# Sequential replacements in a nanobody against arsenate reductase

The target was arsenate reductase from *Uliginosibacterium* sp., possibly one domain of the full protein.

Target sequence, numbered sequentially as shown: MAMTTIYGIKNCDTMRKAFSWLDARRQSYTFIDFKKSPPSRQLLEEWLGRASWQQLINSKGTTWRKLPESDKLGLNSESACQLMLAHPSLIKRPILASGKAFVIGFDQAAYLSIFGDEDA

Starting nanobody, numbered the same way: QVQLVESGGGLVQPGGSLRLSCAASGFTSSIKVMAWFRQAPGKEREGVSWLRLSDGSTTYVDSVKDRFTISRHNANNTVYLQMNMLKPEDTAIYYCAALKERRYGDTIVFPWYWGQGTQVTVSS

The two are predicted to dock like this:
């Protein structure tokens, strides 16, 4: 069984595209919904070891625009981690994690580059 | 492609220390992160520590903070994991991993490349 986890918010168009792509290629995965199971601090710290906070945070969305200006000034890895803990909807979605890759977003060519090889 | 070779594992008593090494060769210029993972018997592979090569920043899981130190030696493309105050719970196969970065528009893929692993056993 492949150890693939996909994170995000259910009922989002991009999430549905990712699920459909994975299902069509018969990939096994676990879905974790940010609304039901928000990421732990340790999980976010692991993600920040892989990617920068600028890559993880959706700064073009409504949640970001509604944040107080003081919360957005002088961000670093620690303060961004605290923002994502408080506001999981800031996190770009989907996030896919497996032994083969960590992926921010969905793109058919990107997923093909990961799952196009034979799984053993 | 990148090749990763771990060494330095072994048997040690609780409270002891080990230093793991990972030599990276091949196409190493595009590596963004070097990391250590471990897999204990009957458990899934889990992350231990990460080193971002661009700025040298390090990250540790809570269970190893203040006991393990990840570092690098630029001259020979080697990453180390210094493990102090070892506990039986640290017993696992330790894997070196390299993470690259590729962009597909707004989507970012970070593919992992893995070493073969080195056994660490902490027992009386």
């Amino acid at each position: 069984m492949a150890m693939t986890t996909i994170y995000g918010i259910k009922n989002c168009d991009t999430m549905r595209k990712a699920f459909s792509w994975l299902d069509a290629r018969r990939q096994s995965y676990t879905f974790i919904d940010f609304k039901k199971s928000p990421p732990s601090r340790q999980l976010l710290e692991e993600w920040l070891g892989r990617a920068s906070w600028q890559q993880l945070i959706n700064s073009k969305g409504t949640t970001w625009r509604k944040l107080p200006e003081s919360d957005k000034l002088g961000l670093n890895s620690e303060s961004a981690c605290q923002l994502m803990l408080a506001h999981p909807s800031l996190i770009k979605r989907p996030i896919l994690a497996s032994g083969k890759a960590f992926v921010i977003g969905f793109d058919q060519a990107a997923y093909l580059s990961i799952f196009g090889d034979e799984d053993a | 492609q990148v090749q990763l070779v771990e060494s330095g594992g072994g048997l040690v008593q609780p409270g002891g220390s080990l230093r793991l090494s990972c030599a990276a060769s091949g196409f190493t210029s595009s590596i963004k992160v070097m990391a250590w993972f471990r897999q204990a018997p009957g458990k899934e592979r889990e992350g231990v520590s990460w080193l971002r090569l661009s700025d040298g920043s390090t990250t540790y899981v809570d269970s190893v903070k203040d006991r393990f130190t990840i570092s690098r030696h630029n001259a020979n493309n080697t990453v180390y994991l210094q493990m102090n105050m070892l506990k039986p719970e640290d017993t696992a196969i330790y894997y070196c991993a390299a993470l690259k970065e590729r962009r597909y528009g707004d989507t970012i893929v970070f593919p992992w490349y893995w070493g073969q692993g080195t056994q660490v056993t902490v027992s009386s």

All structures and effects described here were computed with a structure prediction model, not measured, and real binding may differ.

## Trp50Ser with Val109Trp

The first step combined two replacements in the starting design, Trp50Ser in CDR2 and Val109Trp in CDR3. The pair was predicted to be severely damaging, and the starting design remained the working design. There, Trp50 had packed against Glu46 and Gly49 of the target, while Val109 had sat against target residues Val103, Ala110 and Ile114. With both changes made, the model no longer placed the binder with confidence. One position lost an aromatic surface and the other gained a bulky one, and either may have been responsible; the step could not separate them.

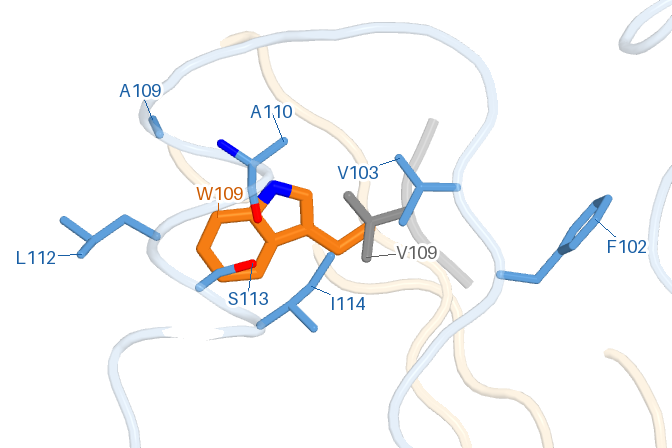
Val109Trp is laid onto the earlier design's pose, with the old side chain in gray, the new one in orange and target residues, including Val103, Ala110 and Ile114, in blue. Only one of the repeated predictions is pictured each time, with dashes for its possible hydrogen bonds; the discussion ignores those that don't recur across predictions.

## Tyr104Asn

Next, Tyr104 in CDR3 was replaced by asparagine. Tyr104Asn ranked far worse than the working design and was not kept. The tyrosine had packed against Asp107, Ala109 and Ala110 of the target and hydrogen-bonded to target Ser113. No reliable placement was predicted for the asparagine variant. Asparagine is smaller and has no aromatic ring, so the loss of packing surface probably contributed.

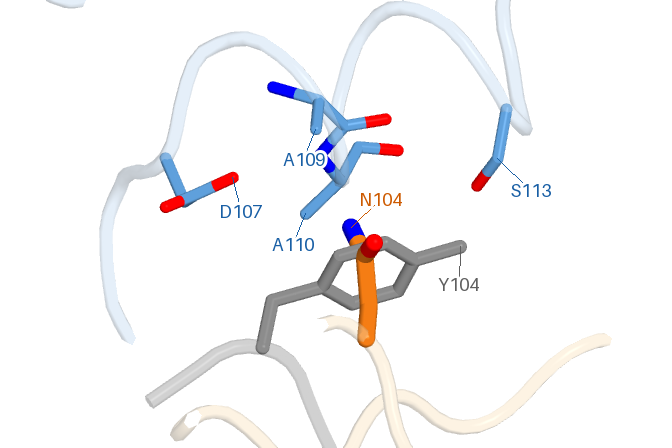
Tyr104Asn is laid onto the earlier design's pose, near target residues Asp107, Ala109, Ala110 and Ser113.

## Pro111Met

This step placed methionine at position 111, near the end of CDR3. Pro111Met was predicted to be tolerated, with no meaningful change in rank, and the working design stayed as it was. Pro111 had made only slight contact with Lys100 and Ala101 of the target. Met111 packed against both, and the binder's framework residue Trp114 also gained packing on target Lys100. The contacts do not explain why this extra packing brought no predicted benefit.

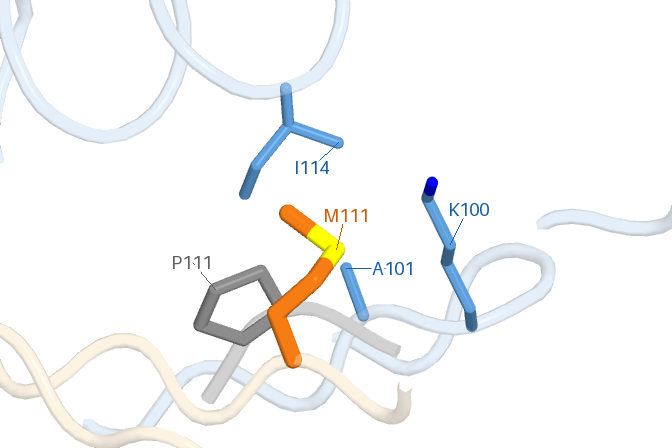
Pro111Met is shown beside target residues Lys100, Ala101 and Ile114.

## Pro111Tyr

The same proline was then replaced by tyrosine. Pro111Tyr was expected to bind about as well as the working design, which was left unchanged. Like methionine, Tyr111 packed against target Lys100 and Ala101, where proline had made little contact. At the same time, the neighbouring Trp112 of the binder lost its packing on Lys100. The gain at one position may have been offset by the loss at the next.

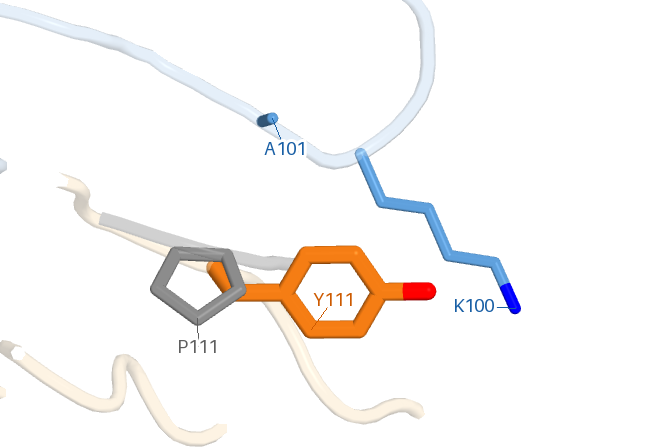
Pro111Tyr is shown with target residues Lys100 and Ala101.

## Trp112Asp

Trp112, also in CDR3, was replaced by aspartate. Trp112Asp was predicted to destabilize the complex strongly, so the tryptophan was retained. In the working design it had packed against Arg50, Lys100 and Ala101 of the target, and its backbone had paired with that of Lys100. None of this could be traced in the variant, for which no trustworthy pose emerged. The negative charge of aspartate might have been expected to suit the positively charged Arg50 and Lys100, so the contacts alone leave the result unexplained.

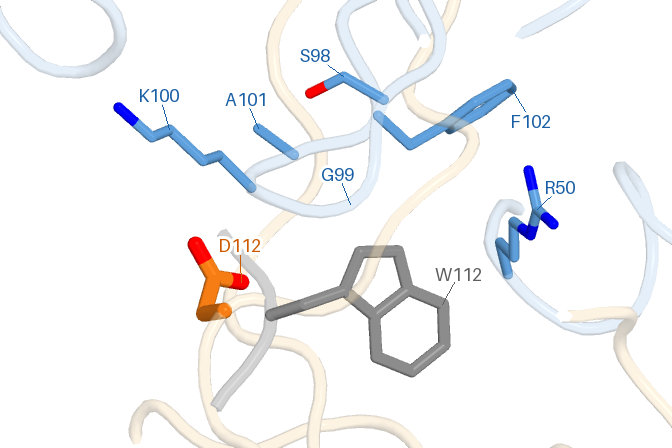
Trp112Asp is laid onto the earlier design's pose, with target residues including Arg50, Lys100 and Ala101.

## Thr107Val with Pro111Ile

Two CDR3 replacements were made together, Thr107Val and Pro111Ile. As a pair they ranked level with the working design and were not carried forward. Thr107 had packed against Gly105, Phe106 and Asp107 of the target, and its side chain had hydrogen-bonded to the backbone of Phe106. Val107 kept the packing but, lacking a hydroxyl, lost the hydrogen bond. Ile111 packed against target Lys100 and Ala101, while Trp112 again lost its packing on Lys100. Small gains and losses may have cancelled, though the step does not show how much each replacement mattered.

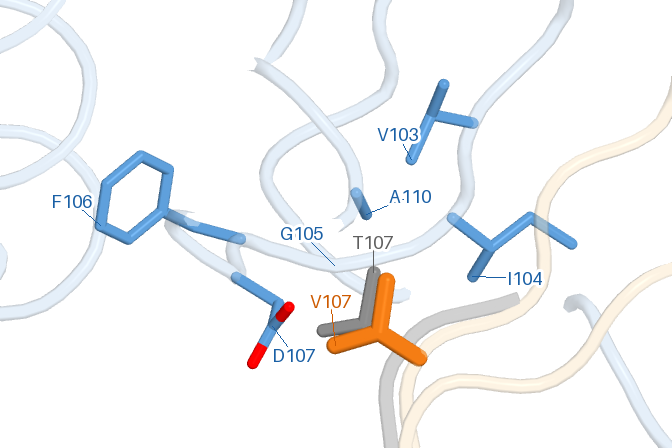
Thr107Val is shown among target residues Val103 to Asp107 and Ala110.

## Phe110Leu with Pro111Ile

Here Pro111Ile was paired with a different CDR3 replacement, Phe110Leu. The combination was predicted to stabilize the complex, and it became the new working design. Phe110 had packed against Ala51, Phe102 and Ile104 of the target. Leu110 kept Ala51 and Phe102, exchanged Ile104 for Arg50, and preserved the backbone pairing with Phe102. Ile111 packed against Lys100 and Ala101, where proline had made little contact. Leucine is smaller than phenylalanine but still hydrophobic, which may suit this site; even so, the benefit can be assigned only to the pair.

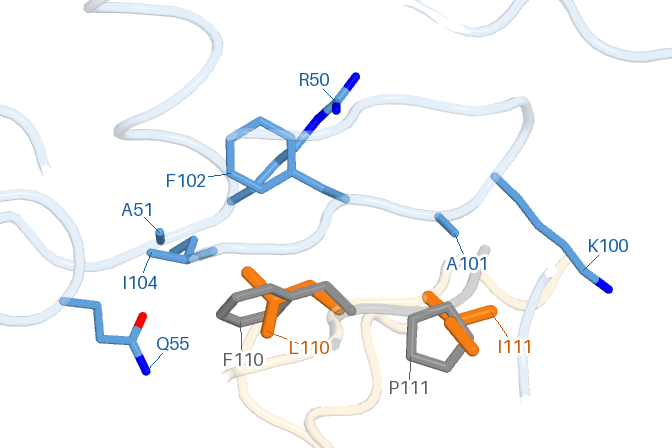
Phe110Leu and Pro111Ile are shown with target residues including Arg50, Ala51, Lys100, Ala101 and Phe102.

## Arg103His

Arg103, in the middle of CDR3, was replaced by histidine. Arg103His was predicted to be tolerated but offered no advantage, and the arginine was kept. It had only grazed target Gln55, and His103 made no lasting contact with the target at all. A side chain that contributed so little to the interface could plausibly be exchanged at little cost.

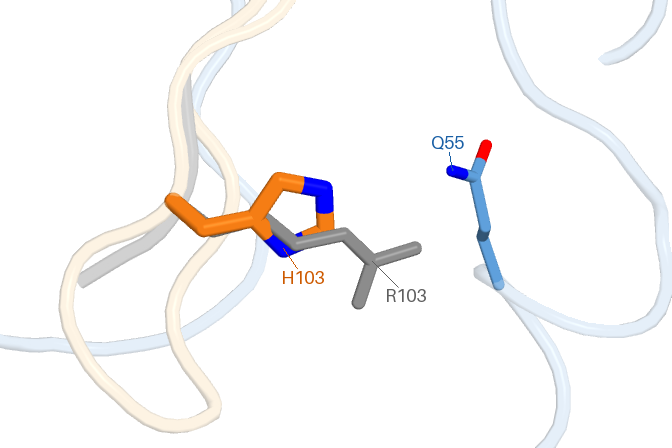
Arg103His is shown near target residue Gln55.

## Leu99Phe

At the start of CDR3, Leu99 was replaced by phenylalanine. Leu99Phe was expected to be a weaker binder than the working design, and leucine was retained. Both side chains packed against Arg50 of the target, so the direct contact survived. Elsewhere, Ile111 of the binder lost its packing on target Lys100. The larger aromatic ring may have disturbed the neighbouring loop, but the contacts account for the decline only in part.

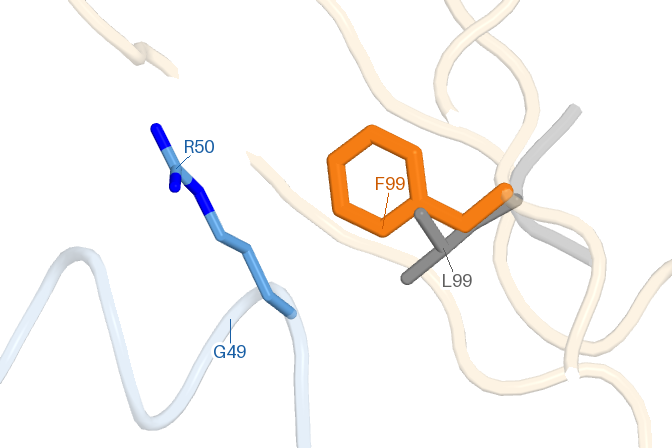
Leu99Phe is shown beside target residues Gly49 and Arg50.

## Thr107Arg

Position 107 was revisited, this time with arginine. Thr107Arg was predicted to be highly damaging, and the working design did not change. The threonine had packed closely against Gly105, Phe106 and Asp107 of the target, with its side chain hydrogen-bonded to the Phe106 backbone. With arginine, the predicted placement became unreliable. Arginine is much larger, and the site may have had no room for it; any attraction to the negatively charged Asp107 evidently did not compensate in the prediction.

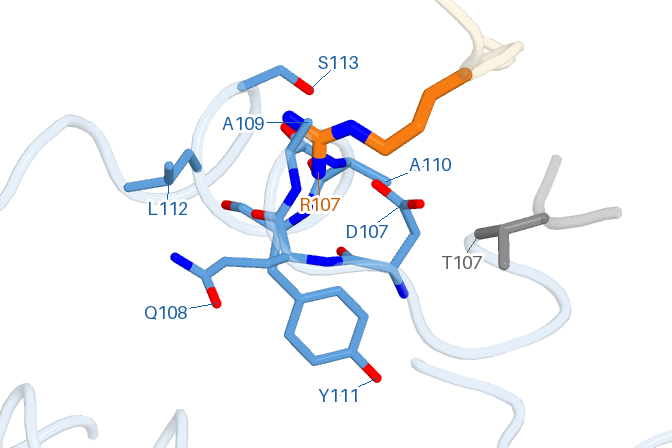
Thr107Arg is laid onto the earlier design's pose, near target residues including Asp107, Ala109 and Ala110.

## Trp112Ala

Trp112 was next replaced by alanine. Trp112Ala was predicted to be advantageous and was carried forward as the new working design. The tryptophan had packed against target Arg50, and alanine gave up that contact while keeping the backbone pairing with Lys100. Around it, three other binder residues gained packing: Phe37 on target Arg50, Trp50 on target Glu46, and Thr59 on target Gly49. Ile111 lost its packing on Lys100. Removing the bulky ring may have let these neighbours approach the target more closely.

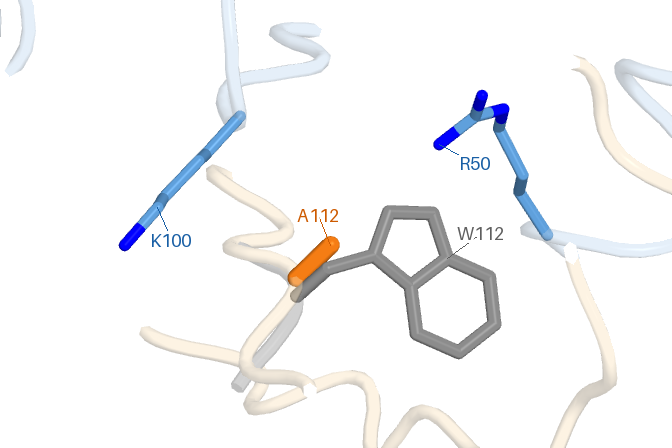
Trp112Ala is shown with target residues Arg50 and Lys100.

## Trp50Arg

In CDR2, Trp50 was replaced by arginine. Trp50Arg ranked better than the working design and took its place. Trp50 had packed against Glu46 and Gly49 of the target. Arg50 of the binder instead packed against Gly49, Arg50, Ala51 and Ser52 of the target, and its side chain hydrogen-bonded to the backbone of target Arg50. Phe37 in the binder framework gained packing on target Glu46 and Gly49, while Thr59 lost its packing on Gly49. The likeliest reason for the predicted gain is that a long, polar side chain combined broad packing with a hydrogen bond that tryptophan had not made.

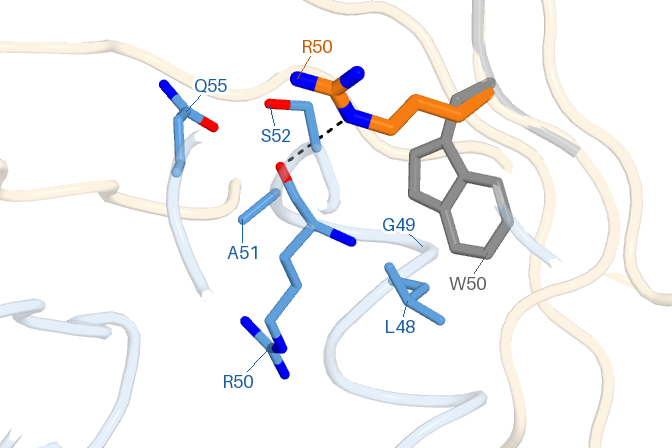
Trp50Arg is shown with the old binder laid onto the new pose, alongside target residues including Gly49, Arg50, Ala51 and Ser52.

## Arg50Tyr with Ala112Tyr

This step introduced two tyrosines, Arg50Tyr in CDR2 and Ala112Tyr in CDR3. Together they were predicted to be neutral, and neither was kept. Tyr50 packed against Glu46, Gly49 and Arg50 of the target and hydrogen-bonded to target Arg50. Tyr112 also hydrogen-bonded to that arginine, packed against Gly99, Lys100 and Ala101, and retained the backbone pairing with Lys100. The binder shifted on the target, however, and Phe37 lost its packing on Glu46 and Gly49. The new aromatic contacts may only have replaced those given up, and the separate effects remain unknown.

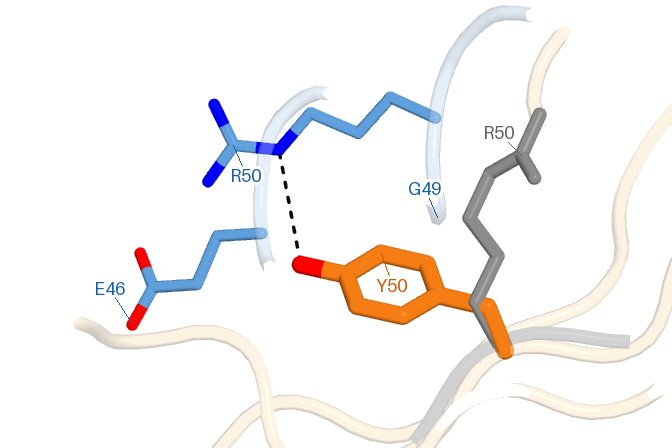
Arg50Tyr is shown with the old binder laid onto the new pose, near target residues Glu46, Gly49 and Arg50.

## Glu101Arg

Glu101 in CDR3 was replaced by arginine. Glu101Arg was predicted to destabilize the complex severely, and the glutamate was retained. In the working design it had hydrogen-bonded to Gln55 of the target. Arg101 formed no stable contact there, and the binder adopted a different pose. Reversing the charge and lengthening the side chain probably made the original arrangement hard to keep.

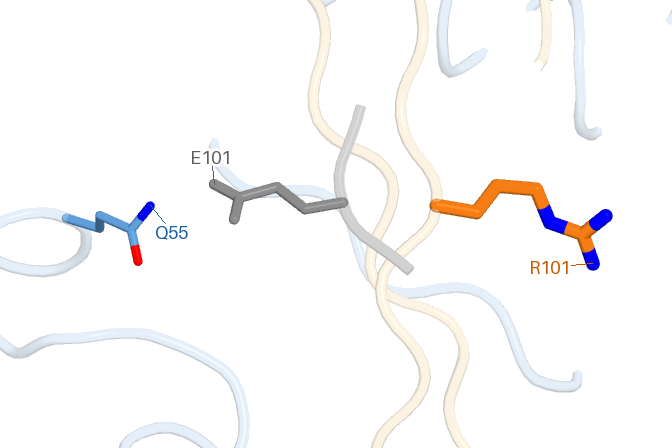
Glu101Arg is shown near target residue Gln55.

## Thr107Val

Thr107Val was now tested by itself. It was expected to bind about as well as the working design, which was left in place. Val107 still packed against Gly105, Phe106 and Asp107 of the target but lost the side-chain hydrogen bond to the Phe106 backbone. Because valine is close to threonine in size, preserved packing may explain why the missing hydrogen bond had so little predicted effect.

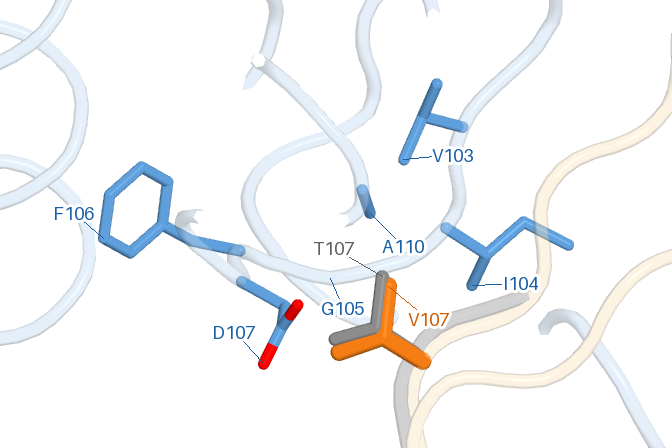
Thr107Val is shown in the later working design, among target residues Val103 to Asp107 and Ala110.

## Leu110Gly

Leu110 was replaced by glycine. Leu110Gly ranked far worse, and leucine stayed. Its side chain had packed against Arg50, Ala51 and Phe102 of the target, while its backbone had paired with Phe102. For glycine, the model gave no dependable pose. Glycine has no side chain to fill the hydrophobic contact, which was probably a major part of the predicted loss.

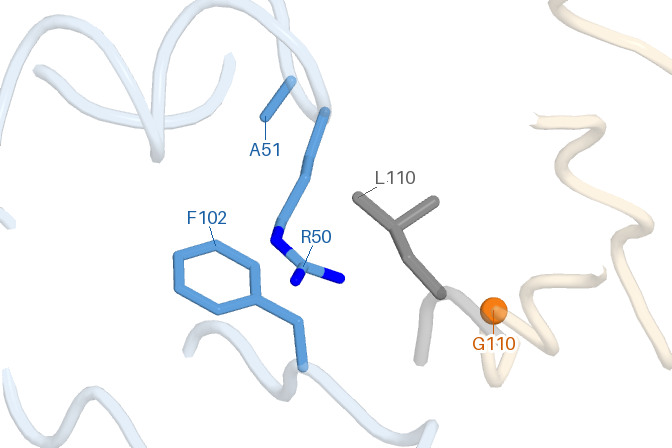
Leu110Gly is laid onto the earlier design's pose, with target residues Arg50, Ala51 and Phe102.

## Tyr104Phe

At position 104, tyrosine was replaced by phenylalanine. Tyr104Phe was predicted to be tolerated, with no clear change in rank, and the tyrosine was kept. Phe104 packed against the same target residues, Asp107, Ala109 and Ala110, but lost the hydrogen bond to Ser113. The aromatic ring therefore seems to have mattered more than the hydroxyl, in keeping with the strongly damaging prediction for Tyr104Asn.

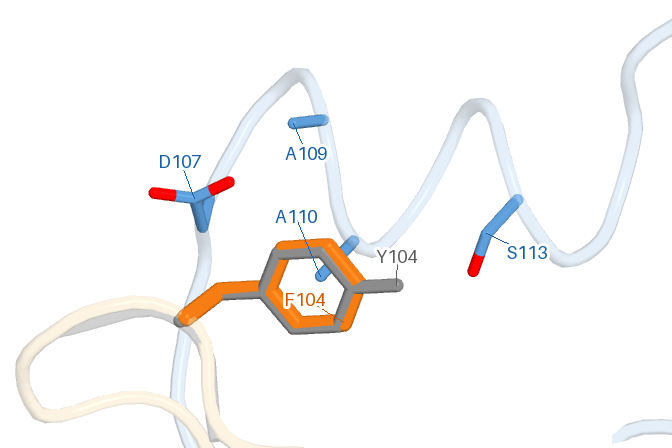
Tyr104Phe is shown with target residues Asp107, Ala109, Ala110 and Ser113.

## Thr107Tyr

Thr107 was also replaced by tyrosine. Thr107Tyr was predicted to be strongly damaging and was rejected. The threonine's packing against Gly105, Phe106 and Asp107 of the target, and its hydrogen bond to the Phe106 backbone, had no reliable counterpart in the variant. Tyrosine is uncharged, unlike arginine, yet both were predicted to be damaging where valine was tolerated, which points to size as the likely problem.

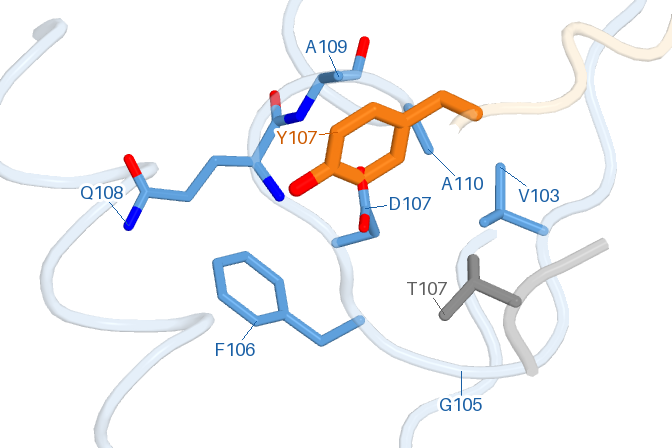
Thr107Tyr is laid onto the earlier design's pose, near target residues including Gly105, Phe106 and Asp107.

## The resulting design

The best design overall was the one established by Trp50Arg. It carried four replacements relative to the start: Trp50Arg, Phe110Leu, Pro111Ile and Trp112Ala. It ranked far better than the starting nanobody, and its interface was predicted with confidence.

Final design: QVQLVESGGGLVQPGGSLRLSCAASGFTSSIKVMAWFRQAPGKEREGVSRLRLSDGSTTYVDSVKDRFTISRHNANNTVYLQMNMLKPEDTAIYYCAALKERRYGDTIVLIAYWGQGTQVTVSS

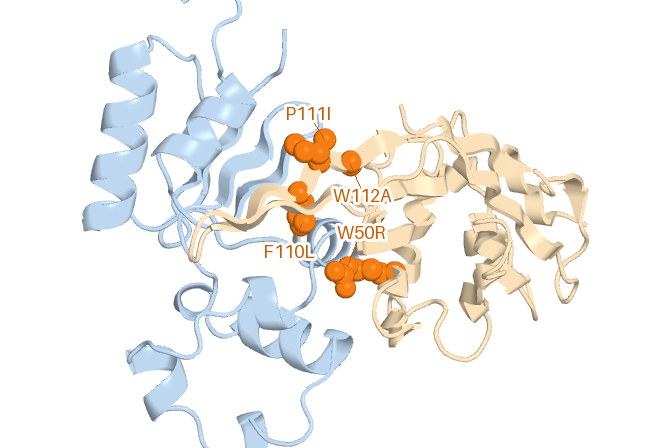
The whole final complex is shown with the target in pale blue, the binder in pale orange and the side chains that differ from the start as orange spheres.

## What this target wants from a binder

The predictions favored an interface carried mainly by CDR3, with support from CDR2. At position 104 they favored an aromatic side chain against target Asp107, Ala109 and Ala110; the hydroxyl was dispensable, but asparagine was not accepted. Position 107 called for a small side chain against target Gly105, Phe106 and Asp107. Threonine and valine were both suitable, whereas arginine and tyrosine were best avoided.

Position 110 needed a hydrophobic side chain against target Ala51 and Phe102. Glycine was strongly disfavored, and leucine looked promising, although its benefit was seen only together with Pro111Ile. Position 111 was permissive, and added packing there brought no clear gain by itself. At position 112 the predictions favored alanine over tryptophan and argued against aspartate; tyrosine was tried only alongside Arg50Tyr, so its own effect is uncertain.

Glutamate at position 101, hydrogen-bonded to target Gln55, was worth keeping, since arginine was poorly predicted. Leucine was preferred to phenylalanine at position 99, against target Arg50. In CDR2, arginine at position 50 was favored over tryptophan, combining packing with a hydrogen bond to the target backbone. Serine there, and tryptophan at position 109, were tested only as a pair, so caution applies to both without a verdict on either.

In short, the predictions favored side chains matched in size to their sites, and extra contacts did not guarantee a better rank.